Biochemist: A methionine stands out on a loop of our target, the HTH-type transcriptional regulator ImmR from Bacillota. How does the 73-residue minibinder meet it?

Target: MNTNDLANRLKFLRAKANYTQSYVCSKIHLSRSSYSNYENGLRVPPLDILKLLAEFYDTSLDYLVGMTDCPEKYPFASAEMYLLFATCQDMASPALNEVLSYACYRKQMEKH

Starting binder: SEEEKKGPRELLQWLQERHAENKAAKARAIELRRQMGGKHPELDKAIAFFNKHEARYEELIRAVKEMLEELSQ

Modelled complex:
């Protein structure tokens, strides 16, 4: 898959919201030519612009760049699963290993 | 031009950082599975998830590198 998927995803999100390019540009303070170039695959947006677009469309950077096919912000099955992930991300490896071990143990016990 | 390369360069760096984080997470899951006796369905699922993401990051990184190569000509 090439990065033209980014452009197609931007076009899809705008069409889904029933926005014009003019409306999007006015809300996120981009020139029409810059945004048109992004949507037509002529230019890849800088990372700060990609983040603004993800926030504007209520989607993820992962979706825009093609890491997931799911446009929703929470790719995990539940808010609790996302919260667990977010809580663990800054955790030091020894503590993280303990959390993972306990999760596996709990799952084993539930089967019995 | 150099201006045209800014977006792809920033995207490449971001993808490379995410790829490294994913590889580290996979390594941790594999080590934990070994500590738990080798077969653990939940860890198998996590490792499969990390493997899928690893392949996707490699594909996207390759595509962006090719784009940067083309812009340099």
């Amino acid at each position: 898959m090439n990065t033209n998927d980014l452009a197609n995803r931007l076009k899809f999100l705008r069409a889904k919201a029933n926005y014009t390019q003019s409306y999007v540009c006015s809300k996120i303070h981009l020139s029409r030519s810059s945004y048109s170039n992004y949507e037509n695959g002529l230019r890849v947006p800088p990372l700060d612009i990609l983040k603004l677009l993800a926030e504007f469309y209520d989607t993820s950077l992962d979706y825009l760049v093609g890491m997931t096919d799911c446009p929703e912000k929470y790719p995990f099955a539940s808010a609790e699963m996302y919260l667990l992930f977010a809580t663990c991300q800054d955790m030091a490896s020894p503590a993280l290993n303990e959390v993972l071990s306990y999760a596996c143990y709990r799952k084993q016990m539930e089967k019995h | 031009s150099e201006e045209e390369k800014k977006g792809p360069r920033e995207l490449l760096q971001w993808l490379q950082e995410r790829h490294a984080e994913n590889k580290a997470a996979k390594a941790r899951a594999i080590e934990l599975r070994r500590q738990m006796g080798g077969k653990h369905p939940e860890l198998d699922k996590a490792i499969a998830f990390f493997n899928k993401h690893e392949a996707r990051y490699e594909e996207l990184i390759r595509a962006v590198k090719e784009m940067l190569e083309e812009l340099s000509q």

Structural biologist: That is target Met67, surrounded by His53, Arg56, Tyr57 and Leu60 of the binder's second helix. On the first helix, Leu11 and Trp14 rest against target Val65. Every structure here, and every gain, loss or tie, is a computational estimate rather than a measurement.

Biochemist: Is the first trial, E4Y/E10V/M67S, predicted to strengthen binding?

Structural biologist: No, predicted binding gets far weaker, with no reliable pose. The binder's Glu4 paired with target Arg43, its Glu10 hydrogen-bonded to the backbone of target Leu47, and its own Met67 touched target Thr3 and Val44. Tyrosine lacks the charge, valine the hydrogen-bonding group and serine the reach, so any could be responsible.

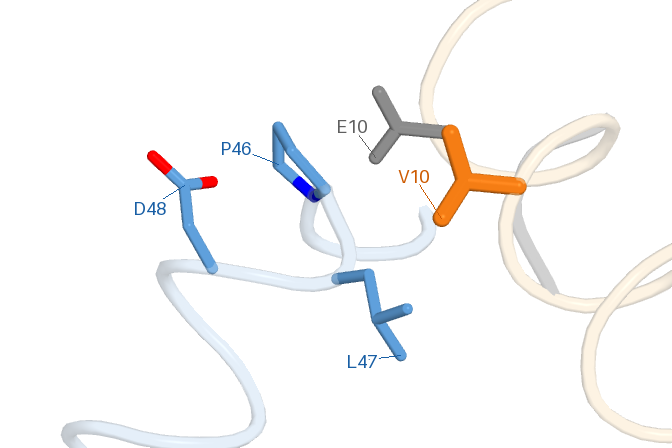
E10V overlaid on the earlier pose near target Pro46, Leu47 and Asp48, with the old side chain gray, the new orange and target residues blue. Here and below, any dashes link polar atoms that lie close in one sampled model; the text goes by what most predictions agree on, which may be fewer bonds.

Biochemist: How does M36I/H40Y/E42W fare in the predictions?

Structural biologist: About equally, so the start remains the working design. None of these positions had a steady contact. In a shifted pose, Tyr40 meets target Cys104, while Ile36 and Trp42 graze target Asn97 and Leu100. The added hydrophobic contact may be too peripheral to help.

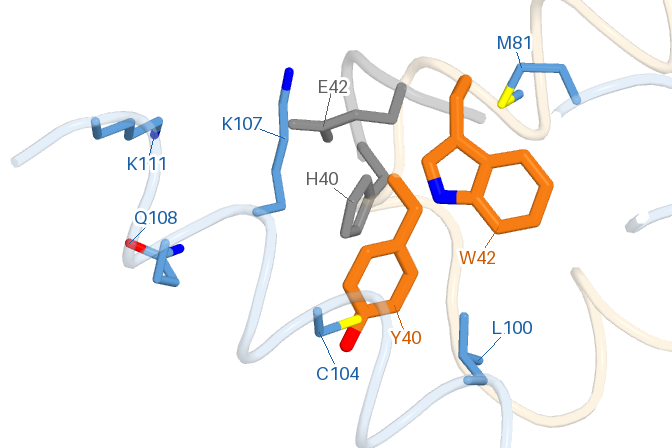
E42W and H40Y near target Leu100 and Cys104.

Biochemist: Is E10D/H40N/L43F expected to bind worse?

Structural biologist: Yes, worse, and its placement is uncertain. Of the three binder positions, only Glu10 had steady contacts. Aspartate keeps the charge but is one carbon shorter, perhaps too short for the target's Leu47 backbone.

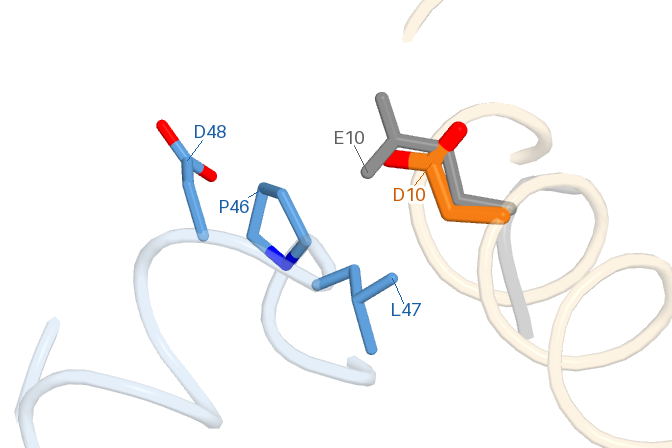
E10D beside target Pro46, Leu47 and Asp48.

Biochemist: With E4A/K6R, does the modelled binder become less sticky?

Structural biologist: No, it is predicted to be stickier, and becomes the working design. Ala4 gives up the salt bridge to target Arg43 but still touches it. Lys6 had no steady partner, whereas Arg6 lies against target Pro46 and pairs with Asp48. That plausibly outweighs both the lost bridge and binder Leu60 slipping off target Gly66.

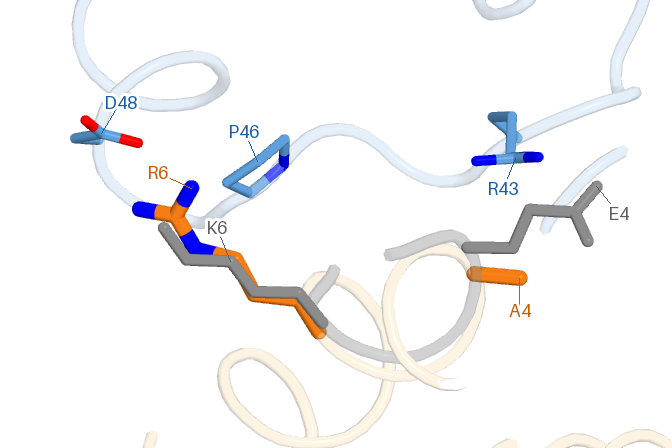
E4A and K6R with target Arg43, Pro46 and Asp48.

Biochemist: Pick the word for the predicted binding of A46K/L60I/M67R: stronger or weaker?

Structural biologist: Stronger, and all three mutations carry forward. The pose shifts. Binder position 46 trades contact with target Tyr82 for a salt bridge to Glu80, and Ile60 touches target Gly66 as well as Met67. Binder Arg67 exchanges methionine's nonpolar contacts for hydrogen bonds to the backbone of target Gly41 and Leu42. Arginine suits exposed backbone carbonyls, though the credit cannot be divided.

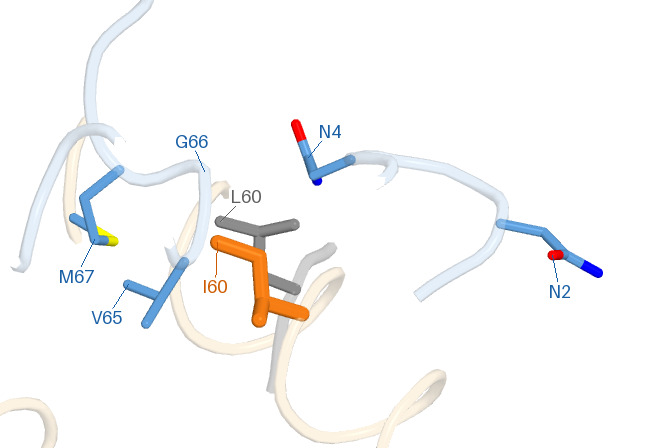
L60I beside target Val65, Gly66 and Met67.

Biochemist: Is P8E/E10H predicted to bind more tightly than the working design?

Structural biologist: No, far less tightly, and it finds no dependable pose. Glu8 puts a charge where proline sat against hydrophobic target Val44. His10 replaces the carboxylate that bonded to the target's Leu47 backbone. Removing the like charge near target Asp48 apparently does not compensate.

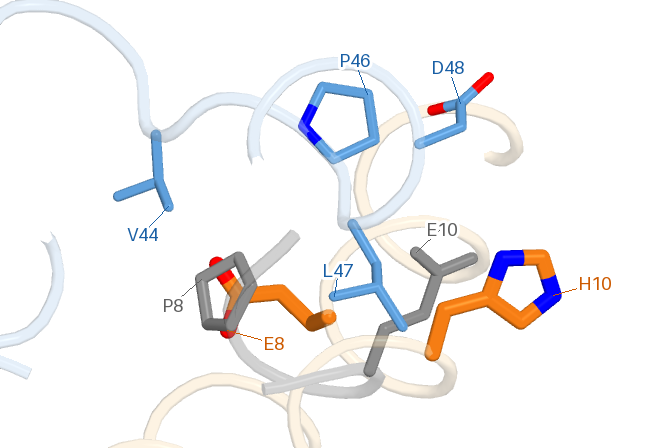
E10H and P8E near target Val44, Leu47 and Asp48.

Biochemist: Does R6K/H53Y strengthen binding in the model?

Structural biologist: No, it is predicted to be far weaker, with no trustworthy arrangement. Lysine stays positive but lacks the flat guanidinium of Arg6, which engaged target Pro46 and Asp48. Tyrosine may also be too bulky where His53 touched target Met67.

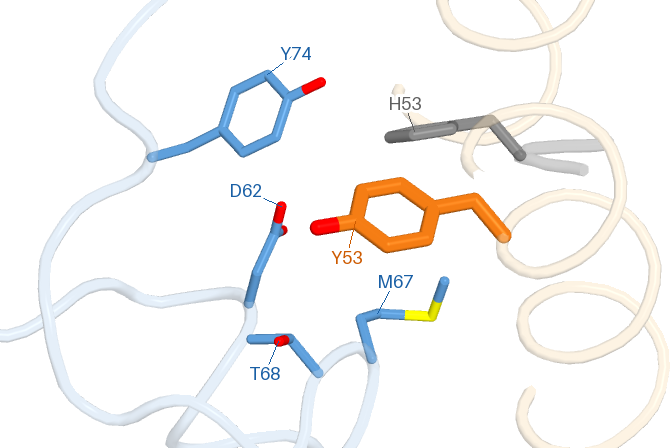
H53Y near target Asp62 and Met67.

Biochemist: How does M36A/H53R/K65R compare computationally?

Structural biologist: It fares better and becomes the working design. Arg53 keeps histidine's contact with target Met67 and adds a salt bridge to target Asp62, while binder Arg18 loses its own bridge to that aspartate. Binder positions 36 and 65 have no steady contact before or after, so Arg53 is the likeliest contributor, though it is not tested alone.

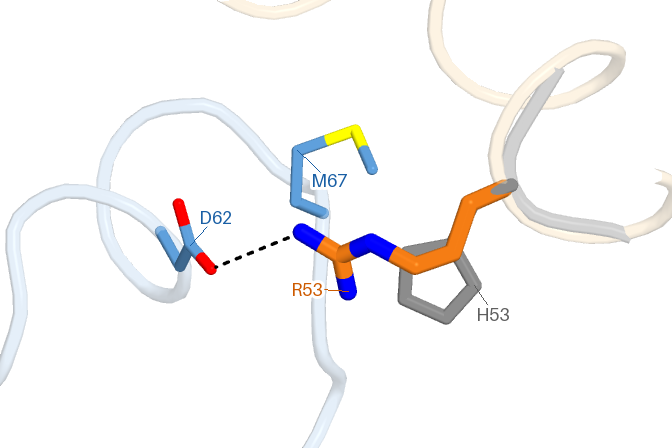
H53R with target Asp62 and Met67, the old binder overlaid on the new pose.

Biochemist: Is E3Y/L32E/R67M a worse binder by prediction?

Structural biologist: Yes, far worse. Methionine at binder position 67 touches target Thr3 and Val44 but cannot keep arginine's backbone hydrogen bonds, a plausible cause. Tyr3 skims target Arg43 as glutamate did, Glu32 loses a faint contact with target Asn97, and Ala4 leaves Arg43. Contacts gained by Lys46 and Phe49 with target Glu80 and Tyr82 do not rescue it.

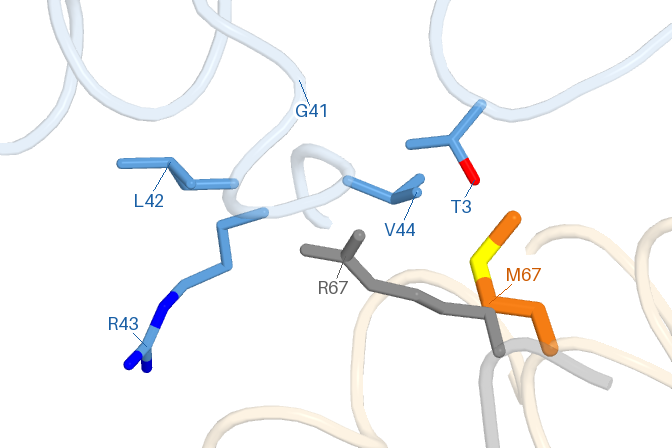
R67M near target Thr3, Gly41, Leu42 and Val44.

Biochemist: Would E3R/R56N be expected to make the binder less sticky?

Structural biologist: Yes, far less, and the model cannot place it confidently. Despite nearby target Arg9, binder Arg56 bonded to the target's Gly66 backbone, lay against Met67 and paired with Asp69. Short, neutral asparagine is unlikely to do all three. Arg3 also brings positive charge near target Arg43.

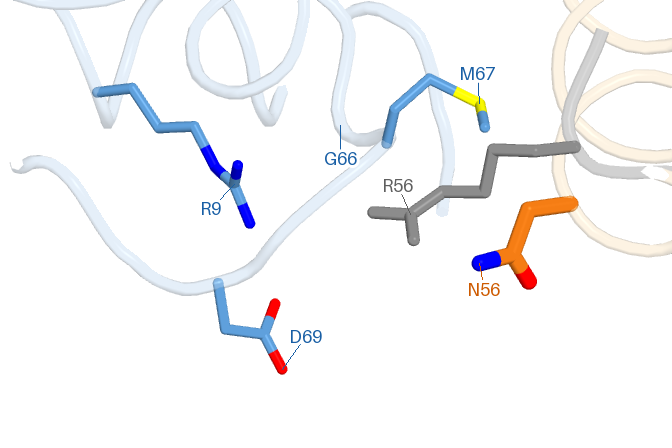
R56N among target Arg9, Gly66, Met67 and Asp69.

Biochemist: Stronger or weaker, as predicted, for Y57F/E59Y/R67F?

Structural biologist: Far weaker, with no settled pose. Phe57 removes the hydroxyl from a ring touching target Met67. Tyr59 replaces a glutamate that by now hydrogen-bonds to the target's Met1 backbone, and Phe67 cannot donate bonds to target Gly41 and Leu42. Those polar losses could explain it.

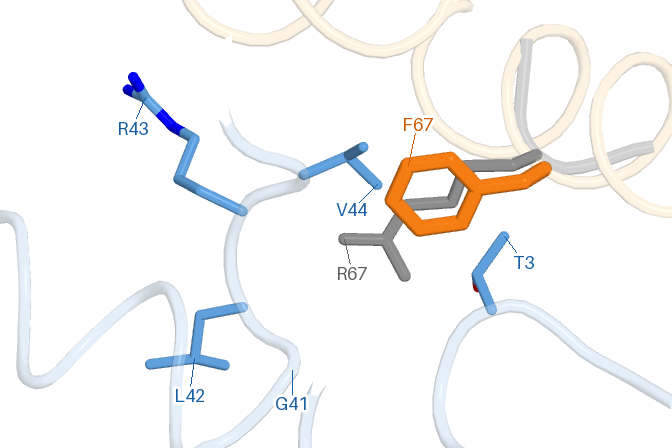
R67F overlaid on the earlier pose near target Thr3, Gly41 and Leu42.

Biochemist: Does G7L/E59K/I60Y bind more tightly in the predictions?

Structural biologist: No, far less tightly, and its position is unresolved. Gly7 lay just beside target Val44, Pro45 and Pro46, and Ile60 fitted against target Met1, Gly66 and Met67, so larger residues may crowd either spot. Lys59 also removes the acceptor for the Met1 backbone bond.

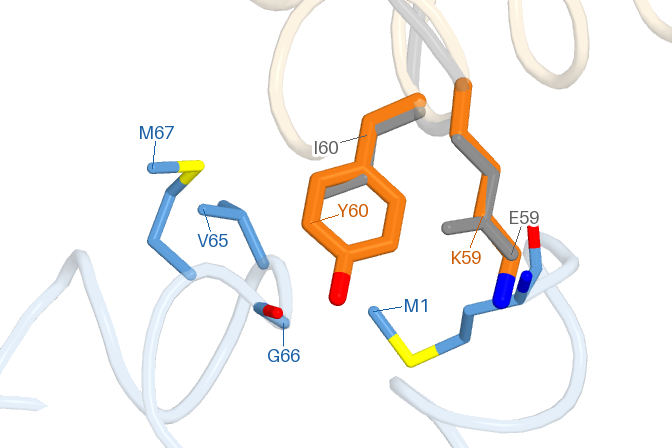
I60Y and E59K overlaid on the earlier pose near target Met1, Gly66 and Met67.

Biochemist: Is K46L/Y57E/I60A computed to strengthen binding?

Structural biologist: No, predicted binding gets far weaker, and the pose moves. Glu57 still touches target Met67, but with a charged group in place of a ring, and Ala60 only brushes target Met1 and Met67. That methionine probably loses good hydrophobic cover, although binder Leu15 now reaches it. Leu46 finds target Tyr82, where lysine had lately only grazed Asn97.

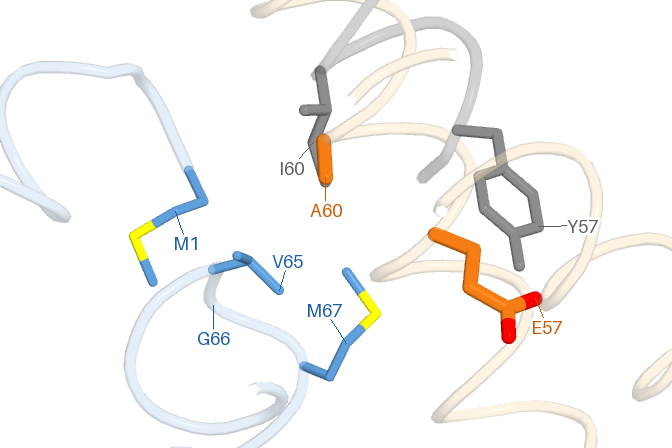
I60A and Y57E near target Met1, Gly66 and Met67.

Biochemist: How is L32F/E42D/R67P expected to fare?

Structural biologist: Far worse. All three new residues lack steady contacts. In the working design, Glu42 has come to lie against target Leu100, Ser101 and Cys104, hydrogen-bonding to the serine, and aspartate seems too short for that. Pro67 forfeits the backbone bonds and may distort the binder's helix. Ala4 also leaves target Arg43, and Arg56 loses its bridge to target Asp69.

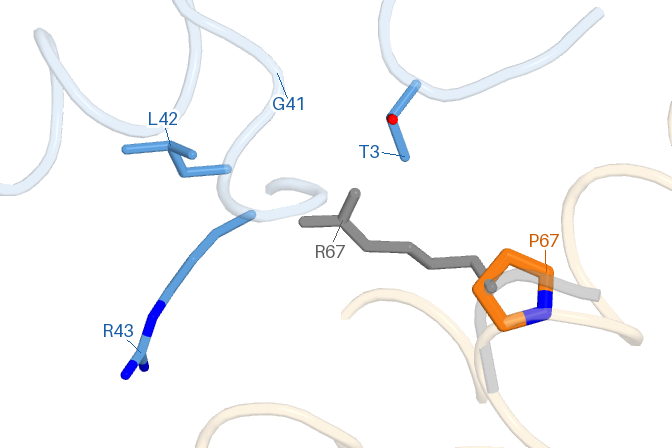
R67P near target Thr3, Gly41 and Leu42.

Biochemist: Is E42N/R53K/E59R modelled as a worse binder?

Structural biologist: Yes, worse. Asn42 loses the target helix around Ser101, and Arg59 loses the target's Met1 backbone. Lys53 only grazes target Met67 and makes no bridge to Asp62, suggesting that positive charge alone is insufficient there.

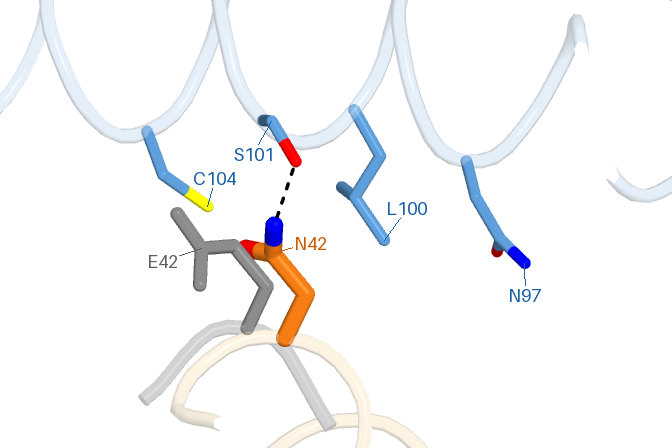
E42N near target Leu100, Ser101 and Cys104.

Biochemist: Does R6P/L15F reduce the predicted stickiness?

Structural biologist: Yes, greatly, and no convincing pose emerges. Proline removes the long side chain lying against target Pro46 and constrains the binder's backbone. Leu15 only skimmed target Val65, so its contacts say little about phenylalanine's effect.

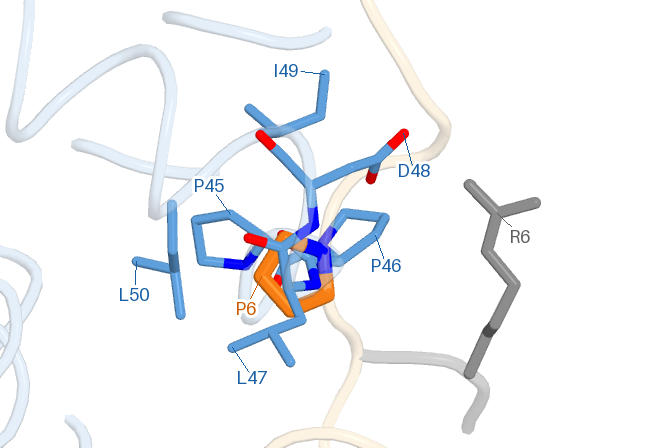
R6P overlaid on the earlier pose near target Pro46 and Asp48.

Biochemist: For E42D/K45Y/R67K, is predicted binding stronger or weaker?

Structural biologist: Weaker. Asp42 again loses glutamate's contacts, while position 45 swaps a faint touch on target Cys104 for one on Leu83. Lys67 still meets target Thr3 but drops both backbone bonds, perhaps because one amine cannot span them as guanidinium does. Binder Phe49 gains target Tyr82 without making up the difference.

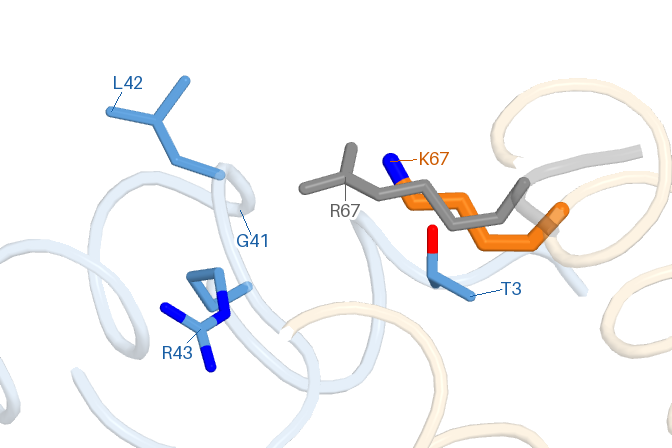
R67K near target Thr3, Gly41 and Leu42.

Biochemist: Is K45A/R53H/R67Y expected to bind more tightly?

Structural biologist: No, far less tightly. His53 keeps target Met67 but yields Asp62 back to binder Arg18. Tyr67 touches target Thr3 and Val44 without the backbone bonds, and Ala45 loses its slight contact. Glu10's bond to target Leu47 goes too, so the loss is probably spread across the interface.

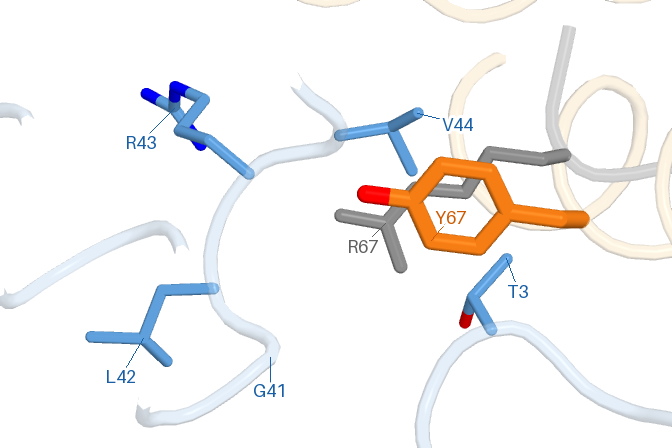
R67Y near target Thr3, Gly41, Leu42 and Val44.

Biochemist: Which design is best overall?

Structural biologist: The one carrying E4A/K6R, A46K/L60I/M67R and M36A/H53R/K65R. It is predicted to bind far better than the start, with a confidently modelled interface.

Final binder: SEEAKRGPRELLQWLQERHAENKAAKARAIELRRQAGGKHPELDKKIAFFNKREARYEEIIRAVRERLEELSQ

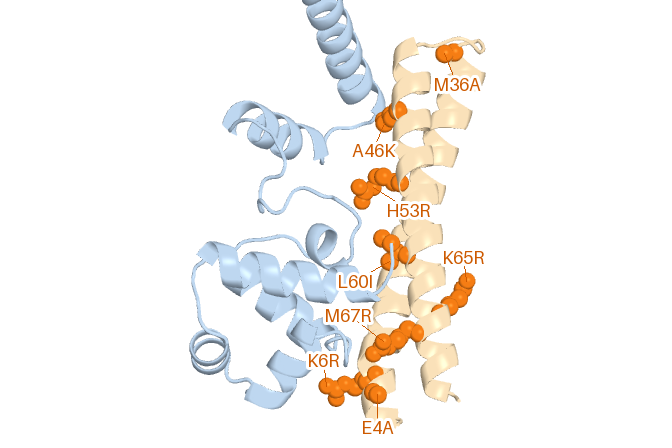
The final complex, with the target pale blue, the binder pale orange and side chains that differ from the start as orange spheres.

Biochemist: What does this target want from a binder?

Structural biologist: The predictions favor hydrophobic contact ringed by long polar side chains, with the caveat that mutations always came in groups. Binder Tyr57 and Ile60 cover target Met67, Leu11 and Trp14 cover the patch around target Val65, and Pro8 meets target Val44.

Around these, they favor arginine at binder position 53 for target Asp62, at 56 for Asp69 and the Gly66 backbone, and at 67 for the Gly41 and Leu42 backbone. Arg6 keeps its contact with target Pro46, although its salt bridge does not persist. Glutamate suits binder position 10 for the target's Leu47 backbone, 59 for the Met1 backbone and, in the final pose, 42 for Ser101. Position 4 needs no charge.

The predictions argue against shortening those glutamates, substituting lysine for arginine at 6, 53 or 67, adding bulk at 7 or 60, introducing proline at 6 or 67, and thinning the hydrophobic cover over target Met67.